# Designing a minibinder against a phasin family protein

The target is a phasin family protein from a Desulfobacteraceae bacterium.

Target sequence: MEPTQMAKQMIDFQKTAFNNGFSTLTLIQDQTETMFTSFMAQFPWVTDDGKKQINDAFTLTKKATEEFKKAIDEGYNRFETVFDAK

Starting binder sequence: SDLKKEIADFKKELKKLADRAHDEIRRILDEFVKNFPGNDEAREIVRIAKAIIDKTKQIEDDILDSLP

Structure prediction before any mutation:
């Protein structure tokens, strides 16, 4: 197998593995967030501002995960284009 | 060979970025506790919330570390 073809296949494999892993992580994030919302029902003293503060932390966690995934996708796409010009 | 090193360096930089984001999120949760001084339930809420975001970060690290 040519070194260029092997490198391209490795990049494609890594992209697929990362995308699958982050899809699973997003599902886990949603499920644990739902569970934590139910847990919060035990603390009726928490104000709306307090709930928003906690929810903002979870929202930022999901946003950071999506931005991280996007950066990986864009980085590997750039690595792949190295092989197109030849 | 050079490409594999570039990918490895890229993954290291992404891990550093994720670490910084994780630290900022934990600081937001610490501010919640500061709003309720002396409240053991507020500390417990944040302890469990931190455990959730820490687990998320561990999974991201594992995904990055498990691939060449």

All structures here are computed, and every verdict on binding comes from a predicted score for the interface, not from measurement.

## The binder's helices and the loop between them

What does H22Y do in the binder's first helix? H22 has no steady contact with the target. The substitution brings a predicted gain, and this becomes the working design. Y22 rests against target T61 and hydrogen bonds to target T65, so the longer aromatic side chain probably bridges a gap that histidine leaves open.

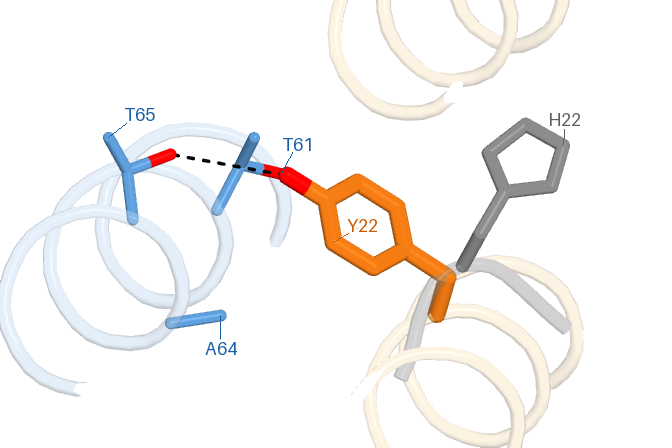
H22Y beside target T61, A64 and T65, with the old side chain in gray, the new one in orange and target residues in blue. Dashes in these pictures mark polar contacts in a single prediction; the text counts only contacts that most of the models share.

How does S66E fare in the second helix? Binder S66 only grazes target Q14. The change is predicted to be neutral and is not kept. E66 finds no steady partner on the target, which may be why the added charge matters little.

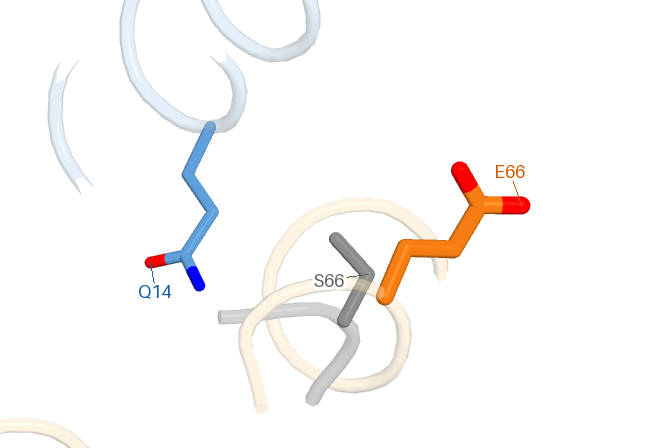
S66E near target Q14.

What happens with E41F? Binder E41 lies against target F43 and W45 and hydrogen bonds to the latter. The result is a large predicted loss, so E41 stays. Phenylalanine touches both rings but cannot form the hydrogen bond, and binder I53 also loses touch with target T61. The missing bond is the likeliest cause: an aromatic patch can still need a polar partner.

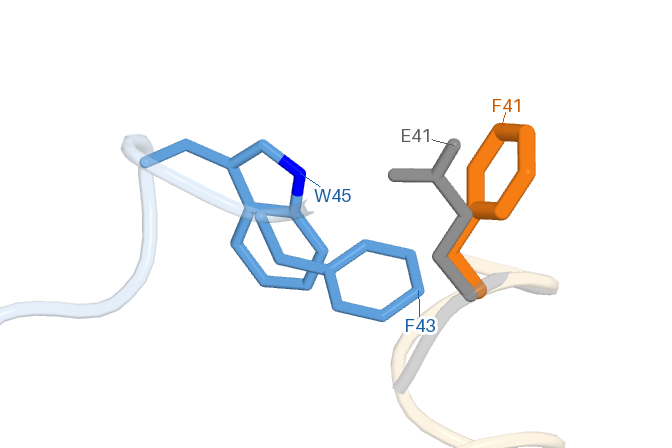
E41F with target F43 and W45.

What comes of pairing F36Y with L67I? Binder F36, in the connecting loop, touches target W45, while L67, in the tail, touches target Y76. The pair is superior by the score, and both join the working design. Y36 keeps the W45 contact and hydrogen bonds to the backbone and side chain of target T47, while I67 meets target I72. Binder L3 and F10 lose some packing. The new bonds plausibly explain the gain, but neither substitution is tested alone.

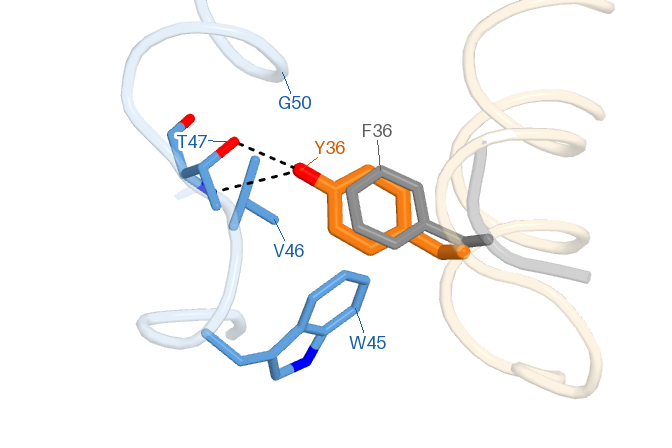
F36Y among target W45, V46, T47 and G50.

## The hydrophobic faces of the helices

Does I63F change the prediction? Binder I63 sits against target F18 and F68. The design scores about the same, and I63 remains. The ring also reaches target I72 and Y76, but binder I59, I67 and P68 each give up a contact, so the gains and losses may cancel.

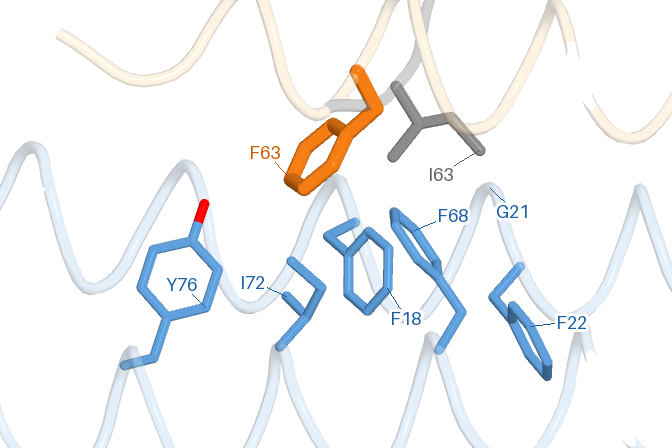
I63F with target F18, G21, F22, F68, I72 and Y76.

How do Y22S and I63L perform together? Binder Y22 leans on target T61, and I63 on target F18 and F68. The combination is predicted to be deleterious and is dropped. S22 makes no steady contact, and L63 keeps F18 but trades F68 for target G21. Binder L14 also parts from F68. Removing the tyrosine is a likely cause, given its earlier predicted benefit, though I63L may contribute.

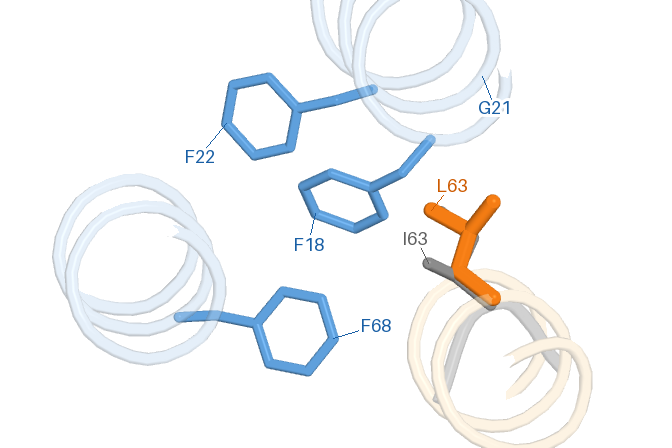
I63L with target F18, G21, F22 and F68.

What follows from I59Y? Binder I59 contacts target L25. The predicted effect is neutral, leaving the working design as it is. Y59 retains L25, touches target G21 and hydrogen bonds to its backbone, while binder I67 slips off target I72. A new hydrogen bond need not pay, perhaps because its partners must first shed water.

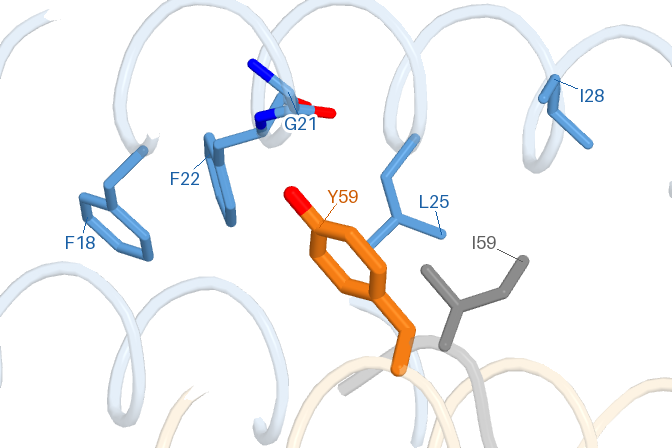
I59Y beside target F18, G21, F22, L25 and I28.

Does I28L make a difference? Binder I28 only brushes target Q53, A57 and L60. There is no real predicted gain or loss, and isoleucine stays. L28 just skims L60, suggesting that this position is too peripheral for a change in branching to count.

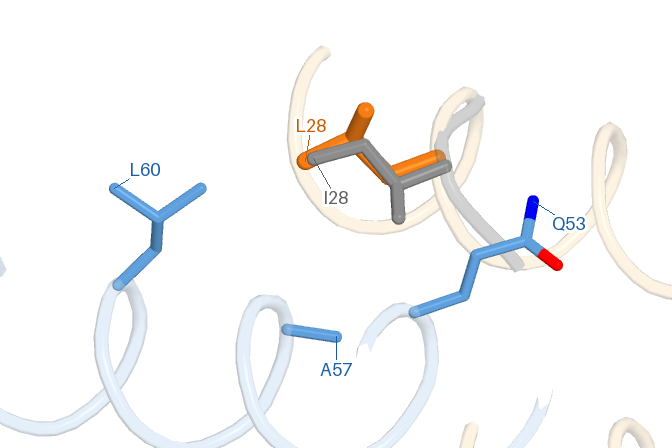
Binder I28L near target Q53, A57 and L60.

What about L3Y, near the binder's N-terminus? L3 rests on target F79. The design is level by the score and is set aside. Y3 touches the same residue, so the larger ring appears to add nothing that leucine does not supply.

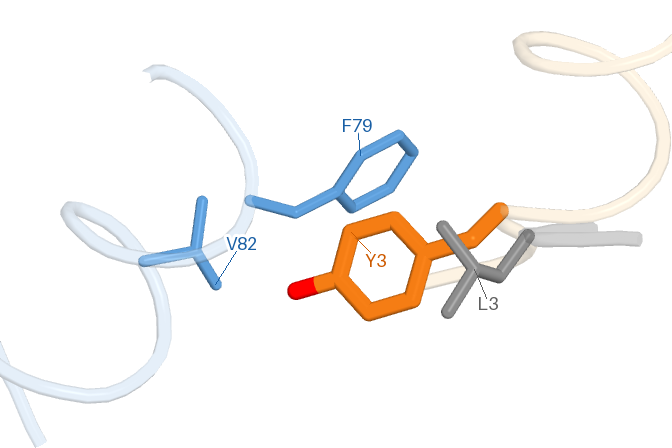
L3Y with target F79 and V82.

How does the interface respond to F10A? Binder F10 covers target A71 and I72. The substitution is predicted to be neutral, and the working design keeps F10. Alanine has no steady target contact, while binder E60 picks up packing with target L25 and T65. Either the ring contributes little or these shifts compensate for it.

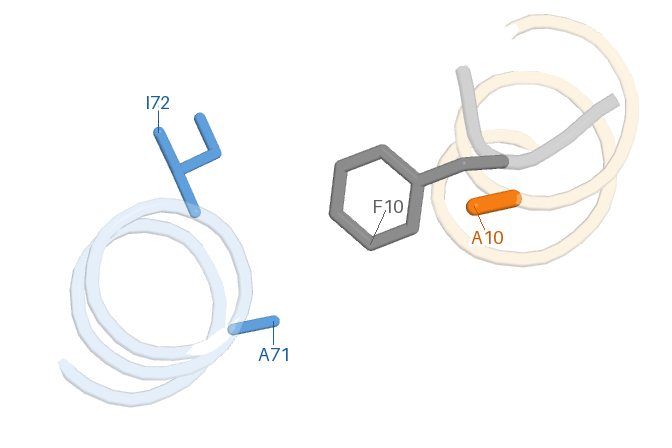
F10A opposite target A71 and I72.

## Around target Q53 and F58

Where do L29Q and E31Q lead? Binder L29 lies against target A57, and E31 is only just in reach of target Q53. This design is inferior by the score, so neither substitution is kept. Binder Q29 hardly meets A57, and binder Q31 remains marginal. Replacing a packed hydrophobic side chain with a polar one seems the likelier cause, although the two effects are not separated.

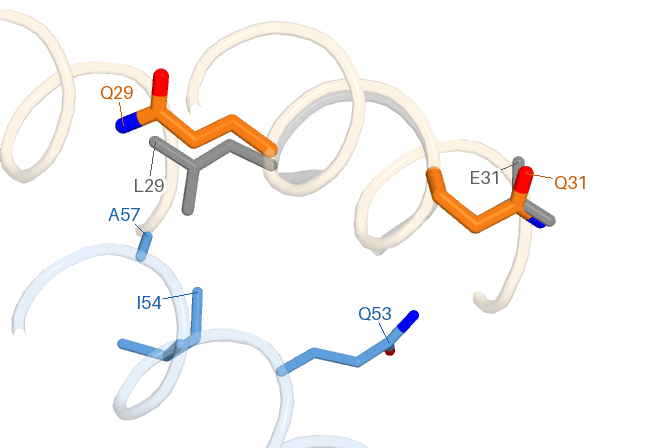
L29Q and E31Q with target Q53, I54 and A57.

What do I53E and T56H do jointly? Binder I53 touches target F58 and T61, and binder T56 touches target Q29 and T61. The prediction is essentially unchanged, and the pair is not adopted. E53 keeps both contacts and adds a hydrogen bond to T61, while H56 meets target L25, Q29 and T32. Packing lost elsewhere, including binder I52 against target F58, may offset these additions.

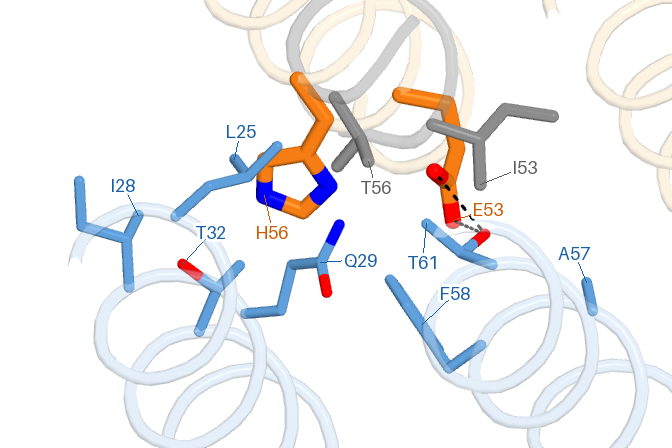
T56H and I53E among target L25, I28, Q29, T32, A57, F58 and T61.

How does a design with E31D and I48T compare? Binder E31 grazes target Q53, and I48 sits on target F36 and F39. It is predicted to be neutral, so the working design stands. Both new residues keep those contacts, suggesting that threonine's branched shape can stand in for isoleucine here. Binder Y36 loses its bond to the backbone of target T47 without an evident net cost.

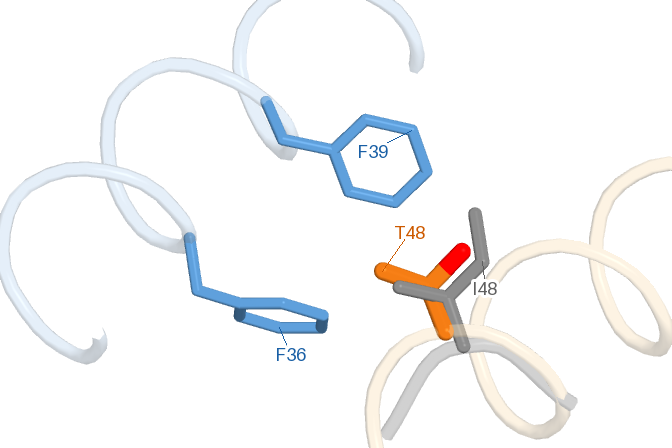
I48T against target F36 and F39.

What is the effect of F32Y? Binder F32 nestles among target V46, G50, Q53 and I54. A predicted loss follows, and F32 is retained. Y32 no longer touches V46, and binder Y36 loses its hydrogen bonds to both the backbone and side chain of target T47. The extra hydroxyl probably fits this site poorly and disturbs the neighboring loop.

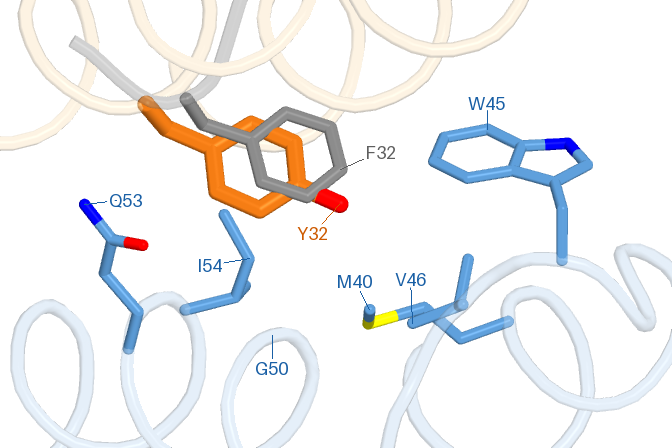
F32Y with target M40, W45, V46, G50, Q53 and I54.

## The binder's C-terminal tail

Does I67V shift the balance? Binder I67 contacts target I72. The score hardly moves, and I67 stays. V67 settles against target Q14 and F18 instead, while binder P68 leaves Q14. The tail seems able to adopt different arrangements of similar merit.

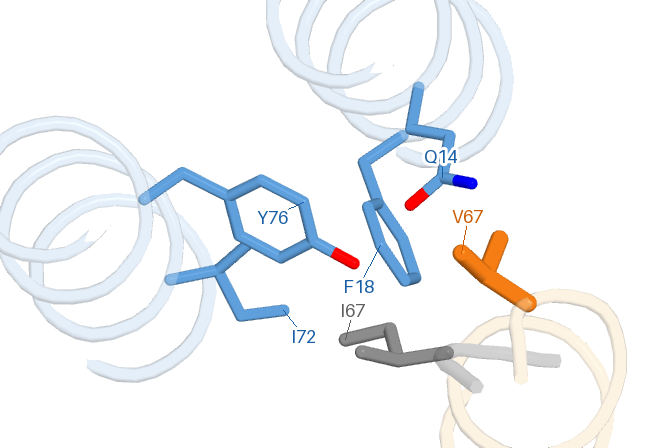
I67V with target Q14, F18, I72 and Y76.

What results from P68N? Binder P68 lies against target Q14. The substitution is predicted to be beneficial and enters the working design. N68 hydrogen bonds to Q14 through its own backbone. Elsewhere, binder Y22 gains contact with target A64, and binder E60 exchanges its hydrogen bond to target T65 for packing. Removing proline frees the backbone and restores its amide hydrogen, which may matter more than the asparagine side chain.

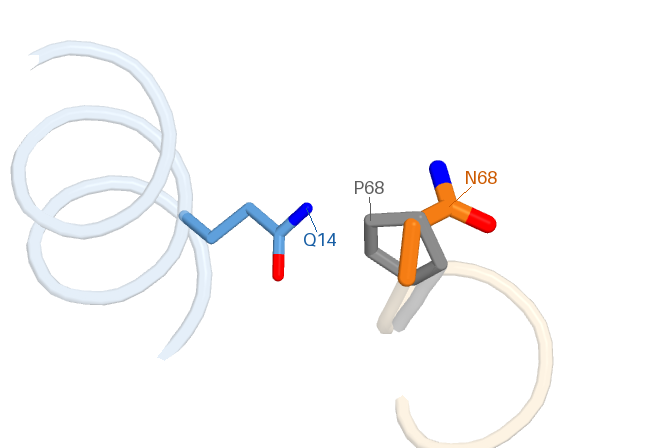
P68N next to target Q14.

## The whole interface

The best design carries H22Y, F36Y, L67I and P68N. It is far superior to the start by the score, and its interface is predicted with confidence.

Final binder sequence: SDLKKEIADFKKELKKLADRAYDEIRRILDEFVKNYPGNDEAREIVRIAKAIIDKTKQIEDDILDSIN

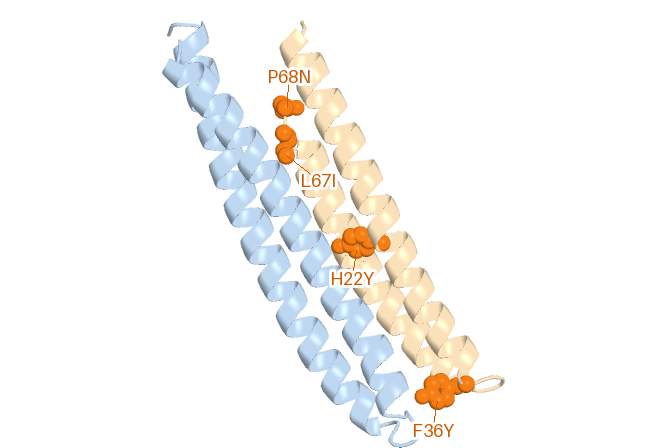
The final complex, with the target in pale blue, the binder in pale orange and side chains that differ from the start as orange spheres.

The predictions favor a broad hydrophobic face with a few well-placed polar groups. In the model, binder L14, I25, I45, I52, I63 and L64 supply much of that face, though most are never varied. The substitutions point to phenylalanine at binder position 32, against target V46 and I54, and tyrosine at 22, against target T61. Less directly, they support a hydrophobic side chain at 29, facing target A57.

Among polar contacts, the predictions favor binder E41 bonding to target W45, and a residue at 68 whose backbone can bond to target Q14. Binder Y36, which bonds to target T47, is favored in combination with I67.

They argue against phenylalanine at binder position 41, tyrosine at 32 and, with less certainty, serine at 22 or glutamine at 29. Binder positions 10, 28, 48 and 66 tolerate the changes tried, and larger rings at 3, 59 and 63 bring no predicted gain, so extra bulk alone is not expected to strengthen binding.